Designing a nanobody against UPF0225 protein FHR72_001602

A loop tryptophan, with a leucine and a tyrosine nearby, marks one face of UPF0225 protein FHR72_001602 from Actinomycetes, the target of this nanobody. All structures and binding outcomes here are computed rather than measured.

Target sequence: MRSNEVCPCGSGTAFGACCLPLHLGERHAASAEQLMRSRYSAYVVGDSAYVWRTWHPRTRPAEVNDLEVTWRRLEILDRVAGQAGDDVGEVEFRAHHRVGVLHERSRFEMRAGRWFYVDGDLLD

Starting nanobody: QLQLVESGGGLVQAGGSMRLSCAASRNIIFFSMGWHRQAPGKQRELVAKILVDRTDYADSVKGRFTISRDNTKNTVYLQMNSLKVEDTAVYYCAALDPMGQKEYWGQGTQVTVSS

A model of the two together, with the target as the first chain:
């Protein structure tokens, strides 16, 4: 994906001005929602390293597999906490695919000044 | 969150066929589903996997084994043909959550291929 293309996360801004700096380690997510959006973009572009290093060490898998699922659109449904000063956060979203929708409520924790994905509940 | 139950294992003669089933407790359409096997004294190895419609196979089973899925039944199958004694193992169904990357494993089913 080129830096001037629209960011996959649905922010409406260019990838190079949205999620790419987070993937490159130039900036860190300021909120649980920003982390969630950046991880979604990483799945879209196949950046398994970013997905792995933003996973909380307590729940992190040994490796992240590039599943090559073609996600079309991210829809954020709810946000609970996850702002500066919070220790935890939740983001509920739908990831749209040609054959269906993945619906998840994800949990995030602040650890040593950085947001991490912990786990989530798959919803129907 | 997700339970996997294998069935269909047992004793079969070399050259024979067997079909394994893996029933999932929920919709698995976006999960990477796979069969792994572990022979005595060996490490567990991937045999076949399926994500949506894409399949991949270990070289040792290509042309003999076929993975398939029925999303209306939340079930994954492994059709095993031209079985060899070397295929003797405990076969495990596994699922990988596409976003959470959480692994789910069944308890396994024994396949024994006799000469």
């Amino acid at each position: 994906m080129r830096s001037n293309e629209v960011c996959p996360c649905g922010s409406g801004t260019a990838f190079g001005a949205c999620c790419l700096p987070l993937h490159l380690g130039e900036r860190h997510a300021a909120s649980a929602e920003q982390l969630m959006r950046s991880r979604y973009s990483a799945y879209v572009v196949g950046d398994s390293a970013y997905v792995w290093r933003t996973w909380h060490p307590r729940t992190r898998p040994a490796e992240v597999n590039d599943l090559e699922v073609t996600w079309r659109r991210l829809e954020i449904l709810d946000r609970v906490a996850g702002q500066a000063g919070d220790d935890v956060g939740e983001v509920e979203f739908r990831a749209h695919h040609r054959v269906g929708v993945l619906h998840e409520r994800s949990r995030f924790e602040m650890r040593a000044g950085r947001w991490f994905y912990v786990d989530g509940d798959l919803l129907d | 969150q997700l339970q996997l139950v294998e069935s269909g294992g047992g004793l079969v003669q070399a050259g024979g066929s067997m079909r394994l089933s893996c029933a999932a407790s929920r919709n698995i359409i976006f999960f990477s589903m796979g069969w792994h096997r572990q022979a005595p004294g060996k490490q567990r190895e991937l045999v076949a996997k399926i994500l949506v419609d894409r399949t991949d196979y270990a070289d040792s089973v290509k042309g003999r084994f076929t993975i398939s899925r029925d999303n209306t039944k939340n079930t994954v199958y492994l059709q095993m043909n031209s079985l060899k004694v070397e295929d003797t193992a405990v076969y495990y169904c596994a699922a990988l959550d596409p976003m959470g990357q959480k692994e789910y494993w069944g308890q396994g089913t024994q396949v024994t291929v006799s000469s």

Numbering runs sequentially along each chain, without an antibody scheme. The tryptophan is target W71, and the starting binder meets it with F30 of CDR1 and M99 of CDR3. Every edit is made on the current lead, the best binder so far, which at first is the starting design.

1. The model suggests that P98D/M99W leaves affinity for the target lower than before. In the lead's CDR3, P98 rests on target L102, while M99 lies against target Y40, Y43, W71 and L102. The variant cannot be placed with confidence, so its contacts are unknown. Either a charge or a bulky ring may suit this nonpolar patch poorly. Neither edit is kept.

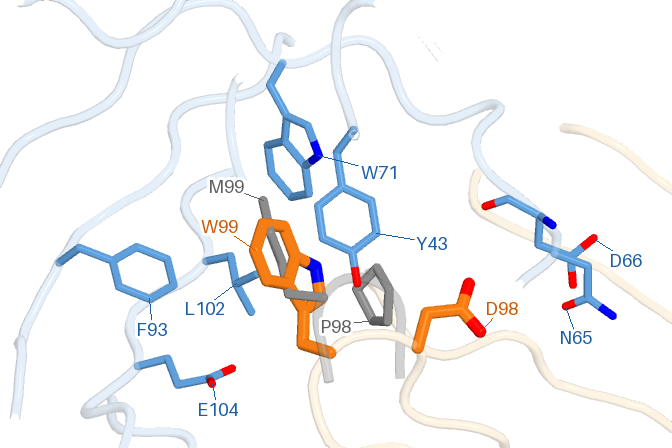
Edits P98D/M99W, with old side chains in gray, new ones in orange, and target residues including Y43, W71 and L102 in blue. In every panel, a dashed line is a polar contact in that particular model; the discussion ignores those that don't recur across predictions.

2. One would expect the F30W/Q101L variant to bind more weakly than the current lead. Binder F30 contacts target W71, H97 and V99 through L102. Binder Q101, in CDR3, touches target W55 and V64 and hydrogen-bonds to the backbone of target N65. No reliable pose emerges, and the larger ring and the lost amide are both possible causes.

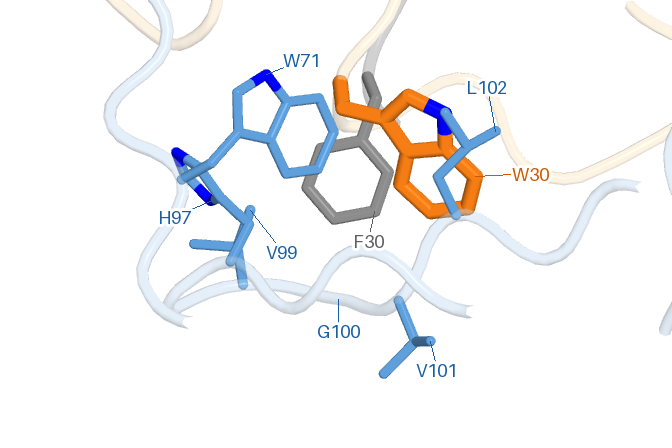
F30W beside target W71, H97, V101 and L102.

3. Once F30K is introduced, the predicted interaction weakens sharply. The model no longer settles on a binding arrangement. Lysine replaces a flat, nonpolar ring with a flexible, charged chain, which probably cannot cover target W71, H97 and L102 as phenylalanine does. Because the edit stands alone, the loss belongs to position 30.

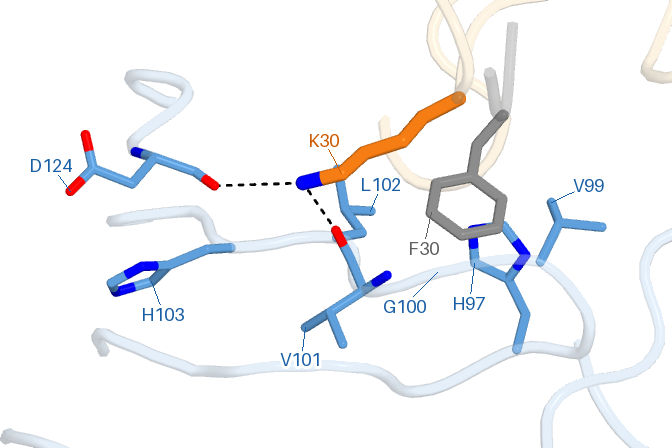
F30K with target H97, V99, L102 and D124.

4. Against the current lead, the computed binding of F30K/L96I is judged far worse. Again there is no trustworthy pose. Binder L96, in CDR3, leans on target N65, and whatever isoleucine does there, it fails to offset the lysine. The starting design remains the lead.

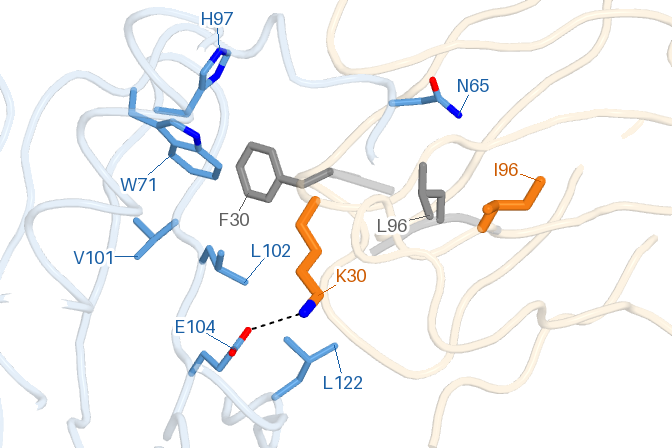
F30K/L96I with target N65, W71, H97 and L102.

5. For L96F/G100R, the computed outcome is flat for binding. In CDR3, binder G100 only grazes the target, whereas arginine forms a salt bridge with target E104, hydrogen-bonds to the backbone of target G120 and lies along target L122. Binder F96, meanwhile, nearly loses touch with target N65. The effects may cancel, but the added contacts bring no net gain, and the edits are dropped.

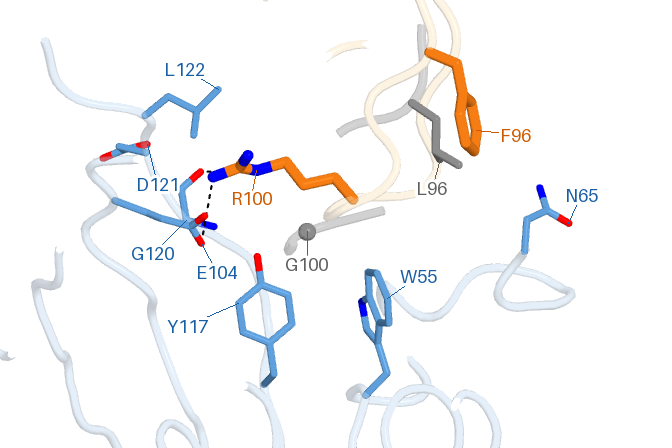
L96F/G100R near target N65, E104, G120 and L122.

6. The model suggests that D97R/G100N leaves affinity far higher than before. Binder D97, in CDR3, holds a negative charge close to target E104. Arginine turns that pairing into a salt bridge, hydrogen-bonds to the backbone of target G120 and rests on target L122. Binder N100 adds a hydrogen bond to target Y117. The arginine in variant 5 makes the same contacts but leaves D97 in place, so relief of repulsion plausibly matters, although neither edit is isolated. This variant becomes the lead.

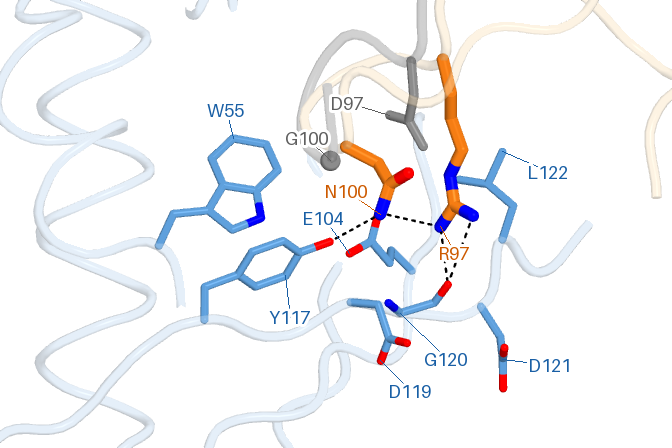
D97R/G100N with target E104, Y117, G120 and L122.

7. One would expect the M99F variant to bind more tightly than the current lead. Phenylalanine keeps methionine's contacts with target Y43, W71, F93 and L102, and the backbone hydrogen bond to Y43 seen in the starting design returns. A rigid ring probably fits this largely aromatic pocket better than a flexible chain. The gain comes despite the loss of some polar contacts, including the hydrogen bond from binder N100 to target Y117. M99F is carried forward.

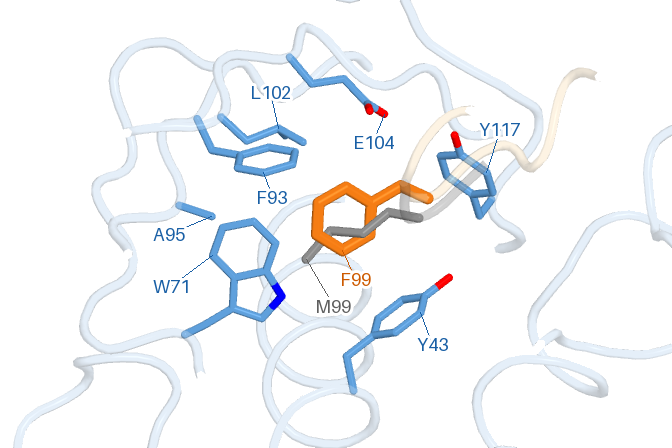
M99F among target Y43, W71, F93 and L102.

8. Once F99E is introduced, the modelled interaction weakens greatly. Glutamate still touches target L102 but gives up target Y43, W71 and F93, and its charge sits near target E104. Lost aromatic packing and charge repulsion likely act together. The lead keeps F99.

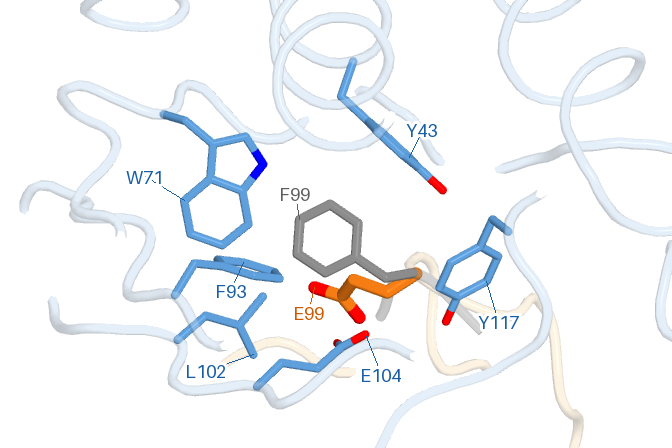
F99E with target Y43, W71, L102 and E104.

9. The predicted binding of I29V/L96K is judged about equivalent to that of the current lead. Lysine hydrogen-bonds to target N65, where leucine only packs, and forms a salt bridge with target D66. In CDR1, the shorter valine all but loses isoleucine's contact with target V99. Surface salt bridges compete with water and often yield little, which may apply here. The lead is unchanged.

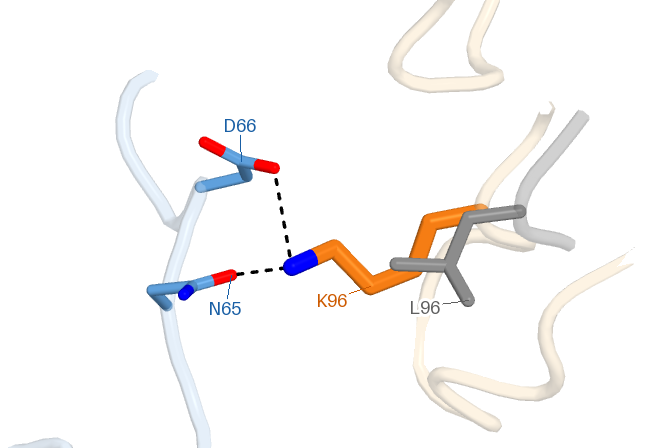
L96K beside target N65 and D66.

10. For F99Y/N100D, the computed outcome is strongly negative for binding. Tyrosine gains a hydrogen bond to target W71 but loses contact with target F93 and the backbone hydrogen bond to target Y43. Aspartate gives up asparagine's packing on target Y117 and its hydrogen bond to the backbone of target G120. The added hydroxyl, the added charge or both could be responsible.

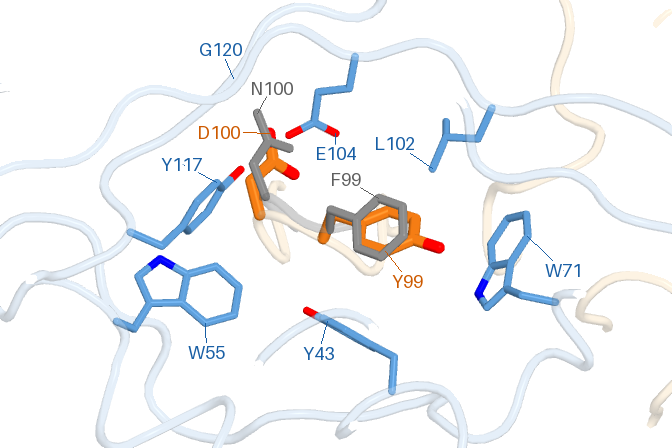
F99Y/N100D with target Y43, W71, Y117 and G120.

11. The model suggests that D53Y/R54I leaves affinity about where it was. In CDR2, binder D53 has no consistent partner, and tyrosine merely brushes target V99. Isoleucine retains arginine's packing against target E68 without the salt bridge, hinting that this charge pair contributes little. Neither edit is adopted.

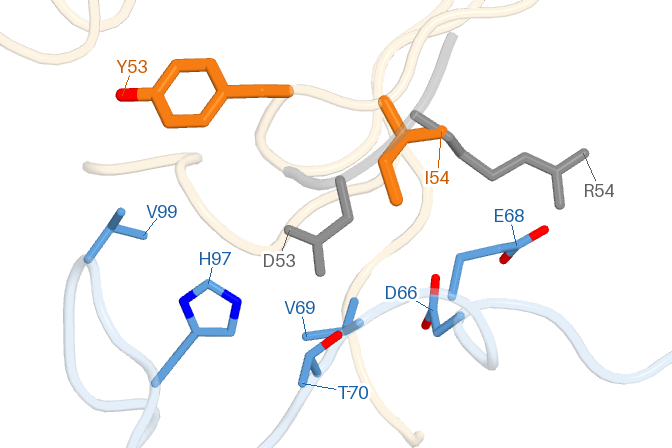
D53Y/R54I near target E68, V69 and V99.

12. One would expect the V52L/P98V variant to bind more tightly than the current lead. In CDR2, leucine settles against target V69 and H97, which valine hardly reaches. Binder V98 keeps proline's contact with target L102 and adds target D66 and W71. Elsewhere, binder R26 and R97 gain salt bridges with target D124, while CDR1 loses some packing. Fuller nonpolar contact is a reasonable explanation, though the credit cannot be divided. Both edits enter the lead.

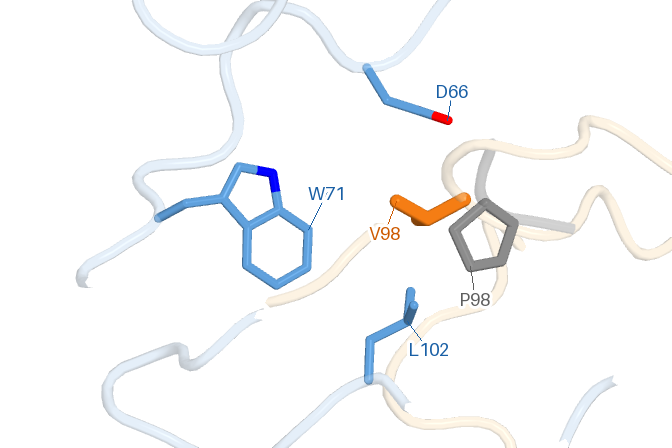
P98V beside target D66, W71 and L102.

13. Once R97Y/Y104A is introduced, the predicted interaction becomes much weaker. In this lead, binder R97 lies across target L102 and L122 and pairs with target D124. Tyrosine preserves the packing and hydrogen-bonds to target E104, but cannot form the salt bridge. Binder Y104, in CDR3, only skims target L122, and alanine makes no lasting contact. Position 97 is the likelier cause, although Y104 might support the loop's shape.

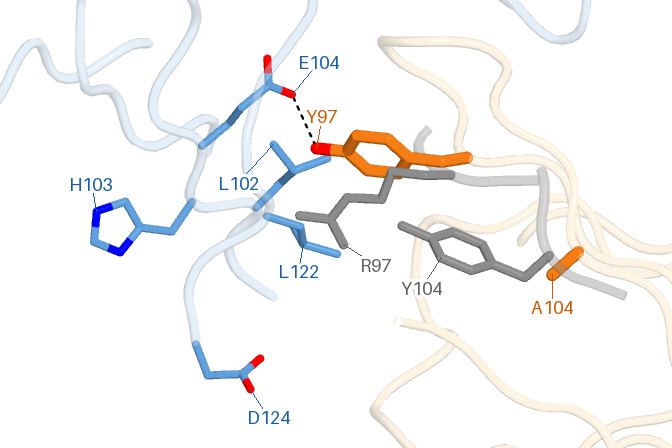
R97Y/Y104A with target L102, E104, L122 and D124.

14. Against the current lead, the modelled binding of N27R/V98W is judged far worse. Position 27, in CDR1, scarcely meets target D124 with either side chain. Tryptophan keeps valine's contacts with target W71 and L102, leaves target D66 and spreads to target Y43, L67 and V69, while binder L52 loses target H97. The contacts alone do not explain so large a loss; the ring may be too big for the space.

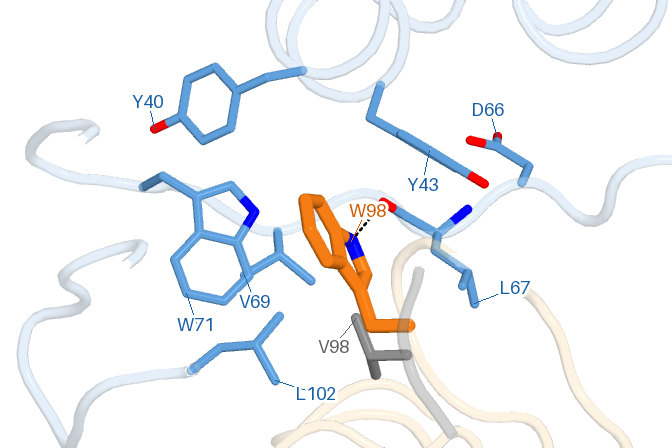
V98W among target Y43, L67, V69, W71 and L102.

15. For R97S, the computed outcome is strongly negative for binding. Serine loses the salt bridge with target D124 and the packing on target L102, and hardly reaches target L122. Its neighbours suffer too: binder L96 leaves target N65, and binder V98 leaves target D66 and W71. This single edit isolates the value of R97, which may also help seat the whole loop.

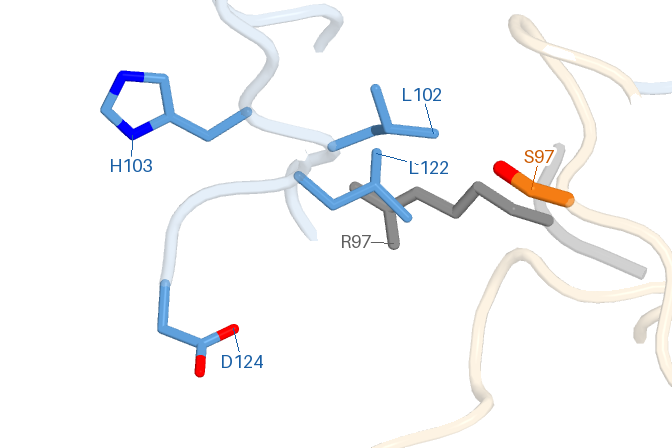
R97S with target L102, L122 and D124.

16. The model suggests that F31M/R97H leaves affinity lower than before. The binder's new histidine still lies against target L102 and L122 but, shorter than arginine and mostly uncharged, makes no salt bridge with target D124. In CDR1, methionine retains little of phenylalanine's contact with target L122. Either loss could contribute.

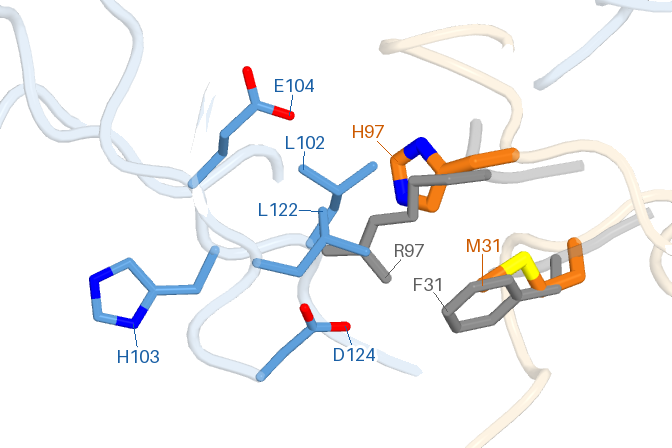
F31M/R97H near target L102, L122 and D124.

17. One would expect the L52H/L96G variant to bind more weakly than the current lead. Binder H52 keeps leucine's contact with target H97 but not with target V69, and binder G96 has no side chain to offer target N65. Binder R97 also switches its salt bridge from target D124 to target E104. Reduced packing and a looser CDR3 are plausible causes.

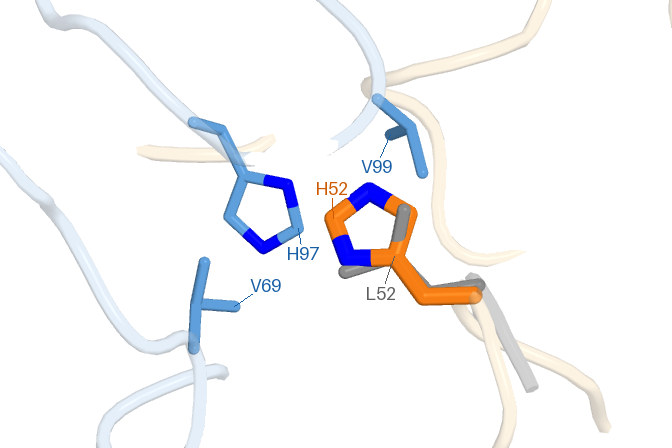
L52H beside target V69, H97 and V99.

18. Once V98I/Q101G is introduced, the predicted interaction persists at about the same strength. Isoleucine touches target D66, W71 and L102 just as valine does. Glycine gives up nearly all of glutamine's packing on target W55, P61, V64 and N65, along with its hydrogen bonds to the target backbone. New contacts, such as a hydrogen bond from binder N100 to target Y117, may compensate, but the level result is not clearly explained. The lead stands.

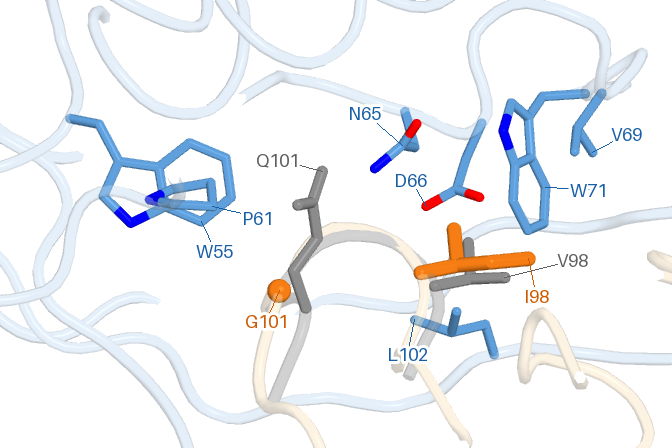
V98I/Q101G with target W55, P61, N65, W71 and L102.

The best design overall is variant 12, which carries V52L/D97R/P98V/M99F/G100N and is predicted to bind far better than the start.

Final nanobody: QLQLVESGGGLVQAGGSMRLSCAASRNIIFFSMGWHRQAPGKQRELVAKILLDRTDYADSVKGRFTISRDNTKNTVYLQMNSLKVEDTAVYYCAALRVFNQKEYWGQGTQVTVSS

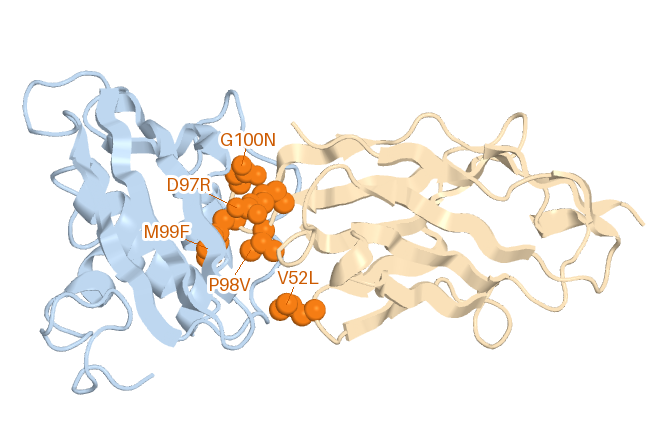
The final complex, with the target in pale blue, the binder in pale orange, and side chains that differ from the start as orange spheres.

The predictions favor a binder that covers target W71 and L102 with nonpolar side chains of suitable size. Phenylalanine is preferred at binder positions 30 and 99, the latter also reaching target Y43, F93 and A95. Valine or isoleucine suits binder position 98, and leucine at 52 extends the packing to target V69 and H97, although both preferences rest on paired edits. Beside this core, the predictions favor arginine at binder position 97, long enough to lie on target L122 and charged to pair with target E104 or D124, accompanied by a neutral asparagine at 100.

Binder positions 29, 53, 54, 96 and 101 appear more forgiving, each accepting a change within a pair of edits. The clearest predicted penalties come from lysine at 30, glutamate at 99 and serine at 97. Paired edits also caution against tryptophan at 30, 98 or 99, tyrosine at 99, aromatic replacements for R97, and aspartate at 97, 98 or 100, in the stretch of CDR3 that passes target E104.